Researcher: The target is a GLOBIN domain-containing protein from Rhabditida: ETNHFSFQVFDDVITTVEEKPADVSDACSRLTSVGKMHRTKVSGMDGSQFQQMEEPFLHMISEVLQDRYNDKAENLFRKFYQFCLKYILEGFNS

The starting minibinder is: RIRRLIAAIIRILRAIIEIIASLLKENPGSELSPELQELFEDAQDIQEDAMDPYEEEEEEEEEEEQ

Modelled complex:
């Protein structure tokens, strides 16, 4: 079953980029805010849970893309996840 | 079914492309530019593949050889 946490986090980032294309600073600020929101909203949650969602995220993509999913796609989506995770954790720990 | 997930992946790819474009713009000629350029091209290739019609006409041509 697909992990809905990944959708909510990325939906905010994607929407921000769609509203302000090529504005990485705004996307980073949004991710930081998401991290802060999860720290204050979800009692007992820690940053390692965001790291644990990397594999389910990639697995979902592999199931949707199937034979179009290759090492290049995996590398791309993993790097995207790591980028988002970096700023989410900064907000979460701040 | 899978169409909603494909649409979500296309949105993610578009966001990735925009992020890389922004980074390339802010750091022209940096040592990271070749890697970022490659990721940019990979993202475009993957997006094009995901946007193609289903290759259902390729559903095992071997099974229908006549």
């Amino acid at each position: 079953e697909t992990n809905h946490f990944s959708f909510q986090v990325f939906d905010d980032v994607i929407t921000t980029v769609e509203e302000k294309p090529a504005d990485v600073s705004d996307a980073c600020s949004r991710l930081t805010s998401v991290g802060k929101m999860h720290r204050t909203k979800v009692s007992g949650m820690d940053g390692s849970q965001f790291q644990q969602m990397e594999e389910p995220f990639l697995h979902m993509i592999s199931e949707v893309l199937q034979d179009r999913y290759n090492d290049k796609a995996e590398n791309l989506f993993r790097k995207f996840y790591q980028f988002c995770l970096k700023y989410i954790l900064e907000g979460f720990n701040s | 079914r899978i169409r909603r997930l494909i649409a979500a992946i296309i949105r993610i790819l578009r966001a990735i492309i925009e992020i890389i474009a922004s980074l390339l713009k802010e750091n022209p000629g940096s040592e990271l530019s070749p890697e970022l350029q490659e990721l940019f091209e990979d993202a475009q290739d993957i997006q094009e593949d995901a946007m193609d019609p289903y290759e259902e006409e390729e559903e095992e041509e071997e099974e229908e050889e006549q």

Modeller: All the structures and binding effects discussed here are computed predictions, not measurements.

Researcher: Does Ser22Asn with Pro53Ala strengthen the binder's hold on the target?

Modeller: Yes, predicted binding strengthens, making this the current lead. In the binder's first helix, Ser22 hydrogen-bonds to the backbone of target Ala22, whereas Asn22 bonds to that of target Pro21. In the second helix, Pro53 has no steady contact, but Ala53 rests against target Arg68, which also gains a salt bridge to binder Glu56. Removing proline may steady that helix, though neither mutation can be credited alone.

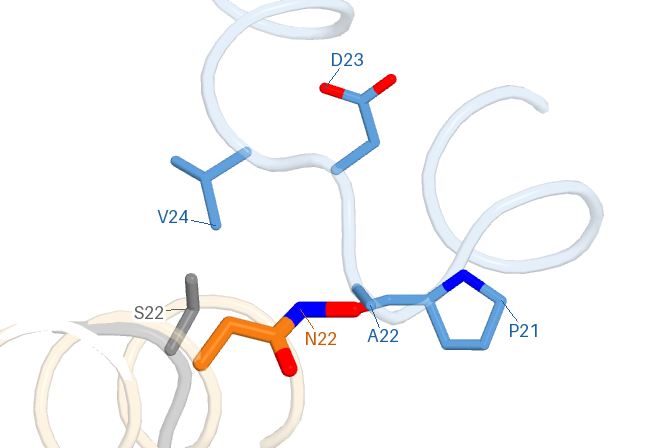
Ser22Asn beside target Pro21, Ala22 and Val24, with the old side chain gray, the new one orange and target residues blue. Dashes in these pictures mark polar contacts in a single prediction; some don't hold up in repeat predictions, and the text doesn't count them.

Researcher: Does Ile9Val with Ile12Leu weaken the interaction?

Modeller: No, the modelled interaction tightens, and both first-helix mutations carry forward. The smaller Val9 keeps target Val64 and Leu65 but gives up Ile61 and Phe77. Leu12 keeps target Phe57, Phe77 and Phe80 while trading Phe7 for Ile14. Both positions stay hydrophobic, so the pair may simply fit this nonpolar surface better.

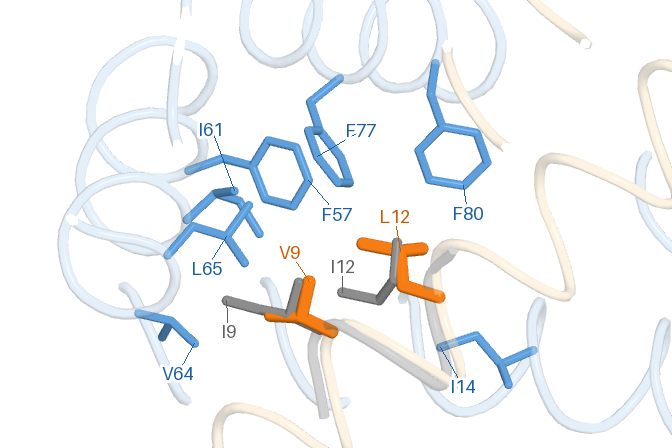
Ile9Val and Ile12Leu among target Ile14, Phe57, Val64, Leu65, Phe77 and Phe80.

Researcher: Which way does binding move with Leu24Ile and Ile46Thr?

Modeller: Neither way appreciably, by prediction, so the current lead stays. Binder position 24 has no steady contact in either form. On the second helix, Ile46 lies against target Ala73 and Leu76, while the smaller, more polar threonine only grazes that area. Binder Asp42 also loses its salt bridge to target Lys72, at no evident overall cost.

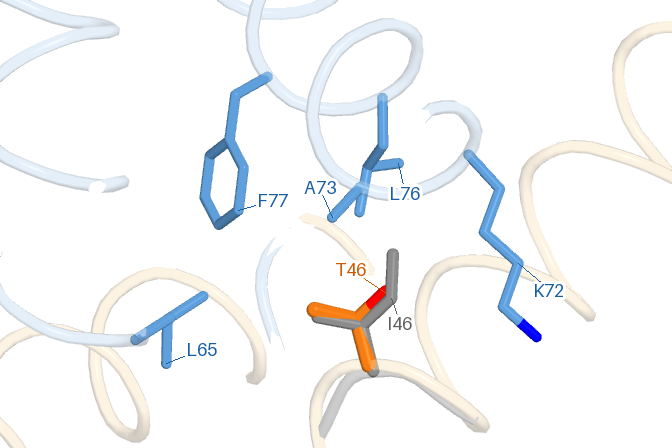
Ile46Thr near target Leu65, Lys72, Ala73, Leu76 and Phe77.

Researcher: Is Gln37Glu with Ile46Thr positive, negative or null for affinity?

Modeller: Most likely null in the predictions, and neither is kept. Binder position 37 makes no steady contact before or after. Here Thr46 meets target Phe77 in place of Ala73 and Leu76. Both candidates with threonine suggest that this position has some latitude.

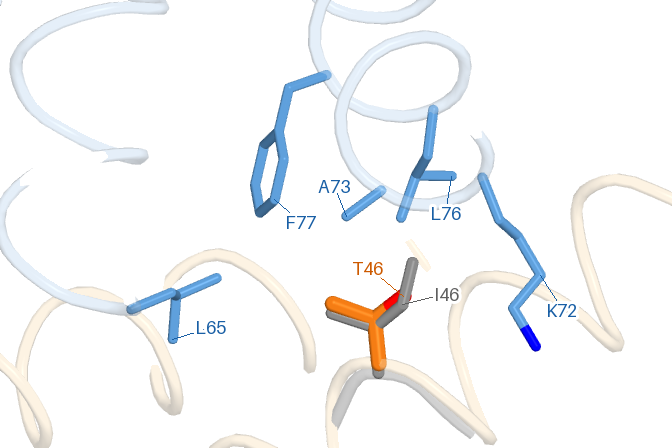
Ile46Thr with target Ala73, Leu76 and Phe77.

Researcher: Does Leu5Gln strengthen the hold?

Modeller: No, computed binding stays roughly where it is, and the current lead keeps leucine. Either side chain reaches from the first helix to target Val64. Glutamine's methylene groups may be enough to supply that contact.

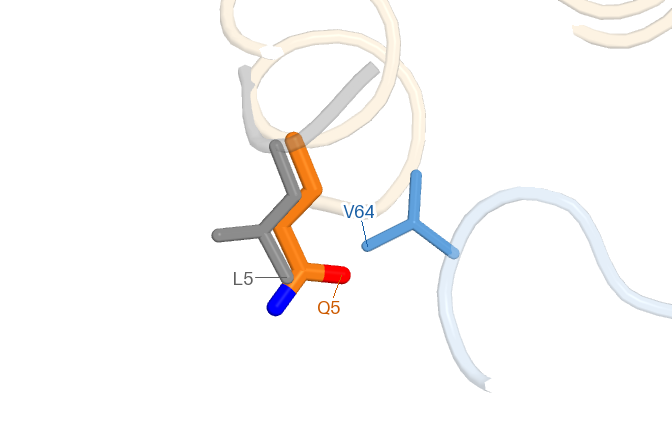
Leu5Gln next to target Val64.

Researcher: Does Asn22Trp weaken the interaction?

Modeller: No, it is predicted to tighten, and this candidate becomes the current lead. Asn22 bonds to the backbone of target Pro21 and touches Ala22 and Val24. Tryptophan gives up that bond and spreads across target Asp23, Val24 and Ser25, where a loop meets a helix. Binder Ile19 also gains contact with target Val24 and Phe80. The broad ring's packing probably outweighs the lost hydrogen bond.

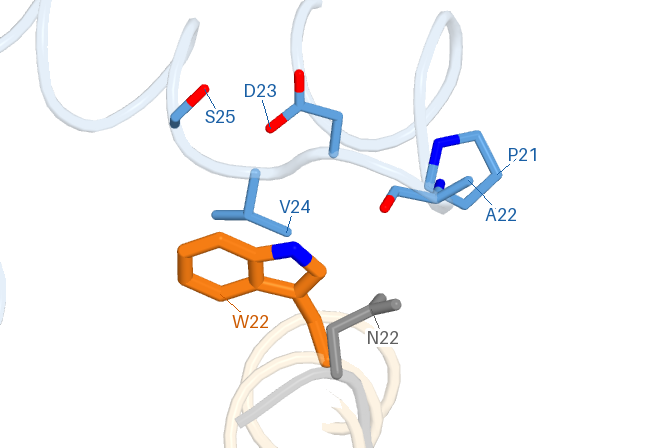
Asn22Trp alongside target Pro21 through Ser25.

Researcher: In which direction does Val9Pro take binding?

Modeller: Downward: predicted binding deteriorates, so valine stays. Proline still touches target Val64 and Leu65, but binder Leu12 loses target Phe57, and binder Asp49 stops resting against target Arg68. Proline lacks the amide hydrogen used in helical bonding, so it may distort the first helix and shift contacts elsewhere.

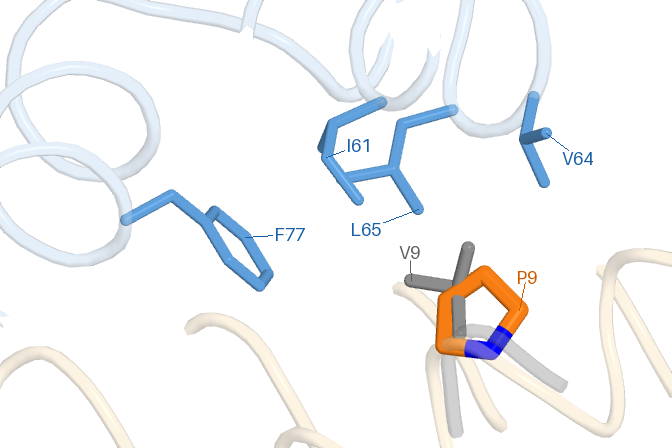
Val9Pro near target Ile61, Val64, Leu65 and Phe77.

Researcher: How do Leu12Thr, Ile20Ser and Asp45Leu together rate for affinity?

Modeller: Negative, the predictions suggest, and all are dropped. Thr12 retains target Ile14, Phe77 and Phe80 but loses Phe57. Ser20 loses isoleucine's faint contact with target Leu76. Leu45 cannot make aspartate's salt bridge to target Lys72, and binder Asp42 loses its bridge too. Reduced hydrophobic packing and lost charge pairing could each contribute.

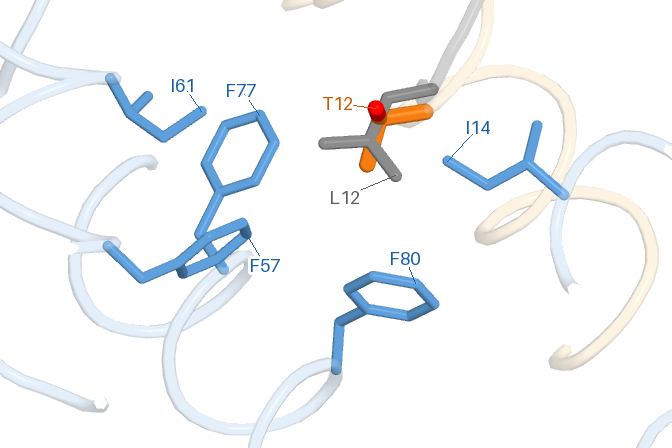
Leu12Thr among target Ile14, Phe57, Phe77 and Phe80.

Researcher: Does Val9Met with Leu12Asn strengthen the hold?

Modeller: No, predicted binding gets far weaker, and the current lead stands. Its Val9 and Leu12 cover a hydrophobic patch that includes target Val64, Leu65, Phe57 and Phe80. This candidate cannot be placed reliably on the target, so its contacts are unknown. Burying a polar asparagine may be costly, and the longer methionine may fit poorly, but their effects cannot be separated.

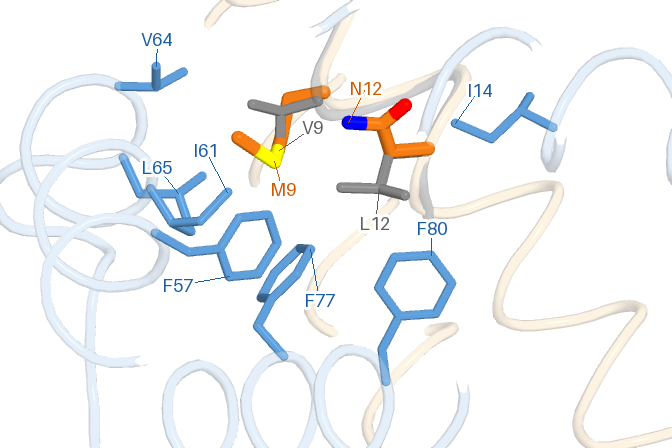
Val9Met and Leu12Asn with target Ile14, Phe57, Val64, Leu65, Phe77 and Phe80.

Researcher: Does Leu5Gln with Glu35Lys weaken the interaction?

Modeller: No, the modelled interaction is essentially unaffected, and neither carries forward. Gln5 again preserves the contact with target Val64. Reversing the charge at position 35, on the binder's second helix, removes a salt bridge to target Lys79, which suggests that the bridge contributes little.

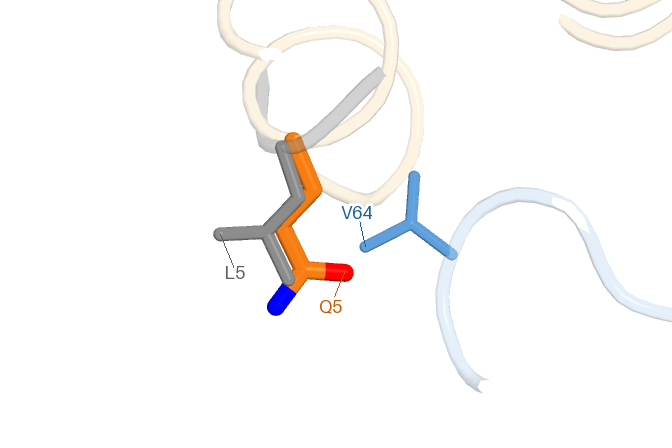
Leu5Gln beside target Val64.

Researcher: For Glu35Asp alone, what is the direction of any change?

Modeller: No clear change in binding is predicted, so glutamate stays. Aspartate keeps the negative charge but is shorter, and the bridge to target Lys79 disappears again. That supports the idea that this pairing is dispensable.

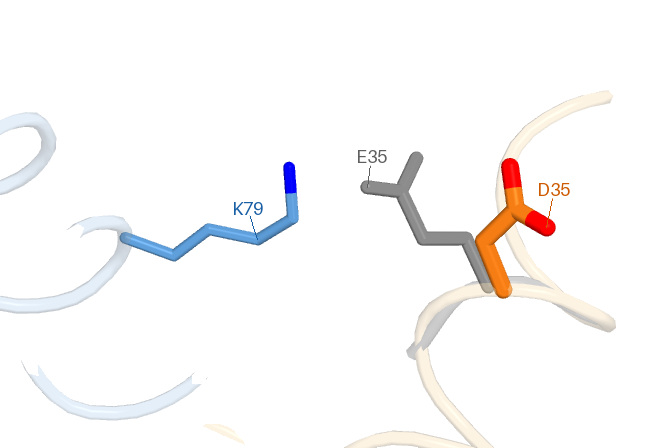
Glu35Asp near target Lys79.

Researcher: Is Lys25Arg with Gln47Lys positive, negative or null?

Modeller: Most likely positive for predicted affinity, and both join the current lead. Lys25, near the end of the first helix, has no steady contact, whereas arginine hydrogen-bonds to the backbone of target Pro21 and Ala22. Its guanidinium group suits a loop's exposed carbonyls. Binder position 47 has no steady contact either way, so arginine is the more plausible cause, though no candidate isolates it.

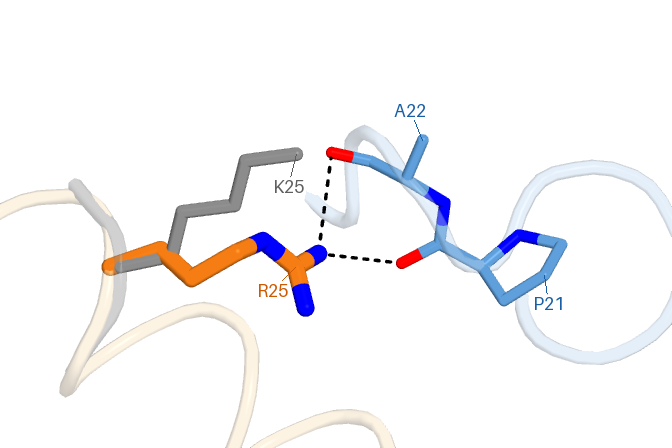
Lys25Arg beside target Pro21 and Ala22.

Researcher: Does Ala15Met strengthen the hold?

Modeller: No, computed binding gets much weaker, so alanine stays. In the middle of the first helix, Ala15 sits against target Ile14 and Val17. Methionine additionally reaches target Val13 and Phe80, but binder Arg11 loses its hydrogen bond to target Thr15 and its packing against target Glu18, while binder Ile19 loses target Val17. The extra bulk probably wedges apart closely fitted helices.

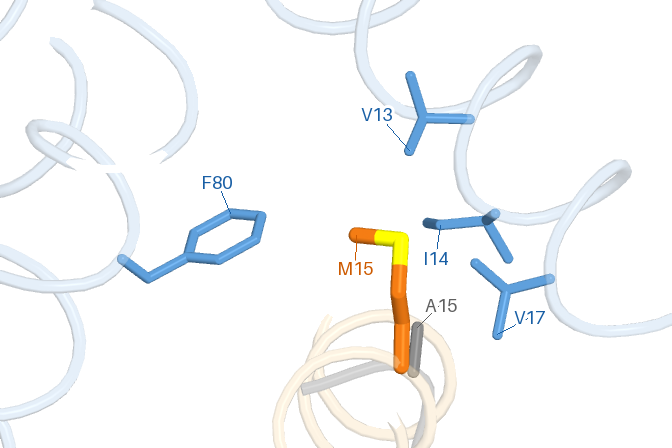
Ala15Met among target Val13, Ile14, Val17 and Phe80.

Researcher: Does Arg11Val with Arg25Ala weaken the interaction?

Modeller: Yes, it greatly weakens the predicted interaction, and both arginines stay. From the first helix, Arg11 forms salt bridges with target Asp11 and Glu18 and a hydrogen bond with target Thr15. Valine keeps only the nonpolar contact with target Ile14. Ala25 loses the bonds to the target loop's backbone. Losing the charge match at the acidic patch probably matters, but its share is uncertain.

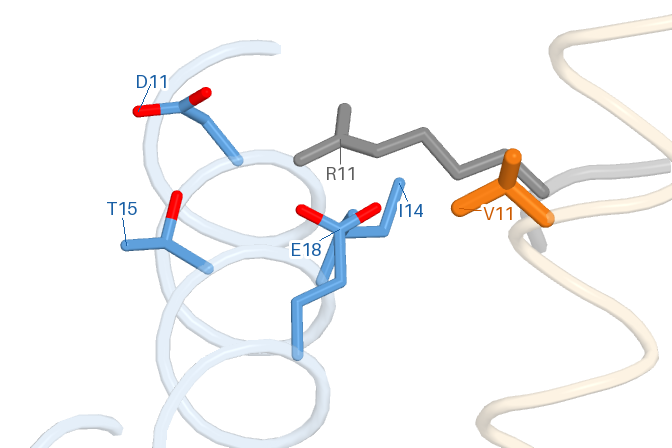
Arg11Val facing target Asp11, Ile14, Thr15 and Glu18.

Researcher: Which way does binding go with Arg4Gly, Glu18Asp and Glu31Pro?

Modeller: Upward: modelled binding improves, and this becomes the current lead. Binder Glu18 touches target Val17 and Pro21, while the shorter aspartate keeps only Pro21. Binder positions 4, in the first helix, and 31, in the loop, have no steady contact before or after. The contacts do not explain this gain.

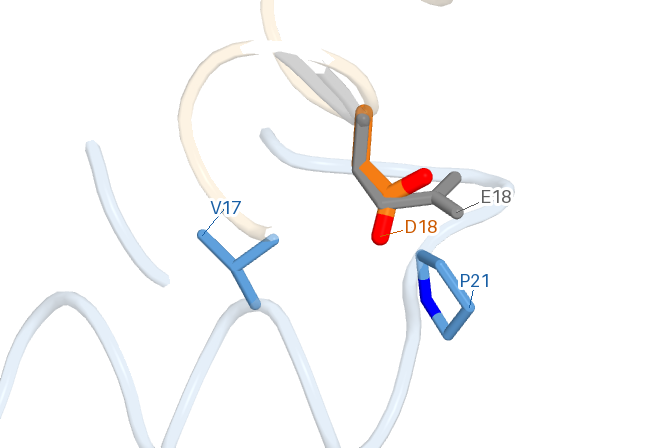
Binder Glu18Asp near target Val17 and Pro21.

Researcher: How does Glu56Asp rate for affinity?

Modeller: Null is the expected result, so the current lead is unchanged. Either acid on the second helix forms a salt bridge with target Arg68, whose long, flexible side chain may accommodate the difference in reach.

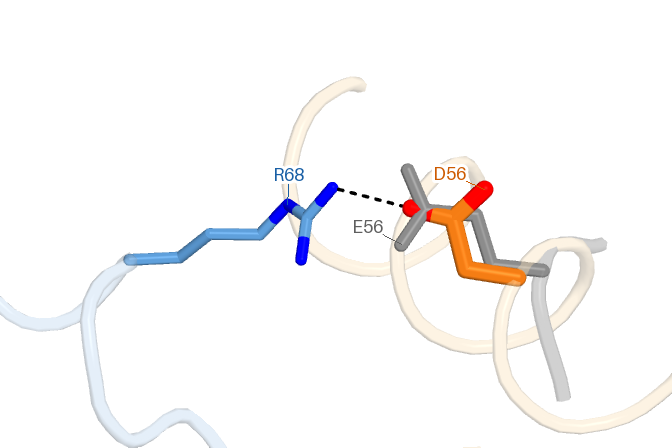
Glu56Asp next to target Arg68.

Researcher: Which design comes out best overall?

Modeller: The one carrying Arg4Gly, Ile9Val, Ile12Leu, Glu18Asp, Ser22Trp, Lys25Arg, Glu31Pro, Gln47Lys and Pro53Ala. It is predicted to bind far better than the start, with a confidently modelled interface. Its sequence is: RIRGLIAAVIRLLRAIIDIIAWLLRENPGSPLSPELQELFEDAQDIKEDAMDAYEEEEEEEEEEEQ

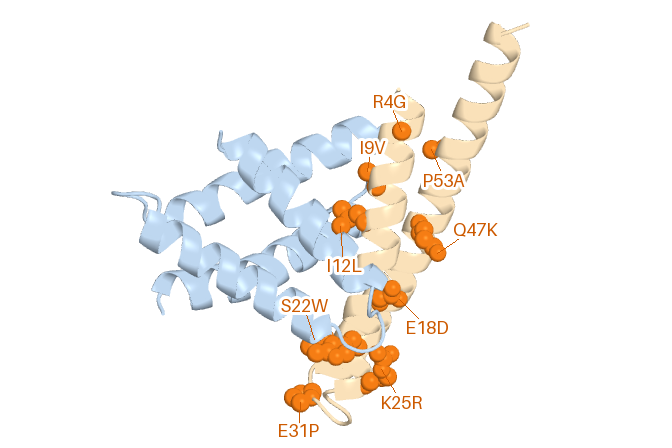
The whole final complex, with the target pale blue, the binder pale orange and side chains that differ from the start as orange spheres.

Researcher: What does this target want from a binder?

Modeller: The predictions favor a hydrophobic face on the first helix, with binder Val9, Leu12, Leu13, Ile16 and Ile19 covering the surface around target Phe57, Val64, Phe77 and Phe80. They favor a small Ala15 where the helices meet, and Arg11 facing target Asp11 and Glu18. By the target's Pro21 to Ser25 stretch, they favor a broad aromatic at binder position 22 and probably arginine at 25.

On the second helix, the favored design sets Leu39, Ala43 and Ile46 against target Leu76, with acidic residues facing target Lys72 and Arg68. Binder positions 5, 35, 46 and 56 tolerate the substitutions tried. The predictions argue against proline at binder position 9 and bulk at 15. Less certainly, because the mutations come in combinations, they also argue against a polar residue at 12 or giving up the arginines at 11 and 25.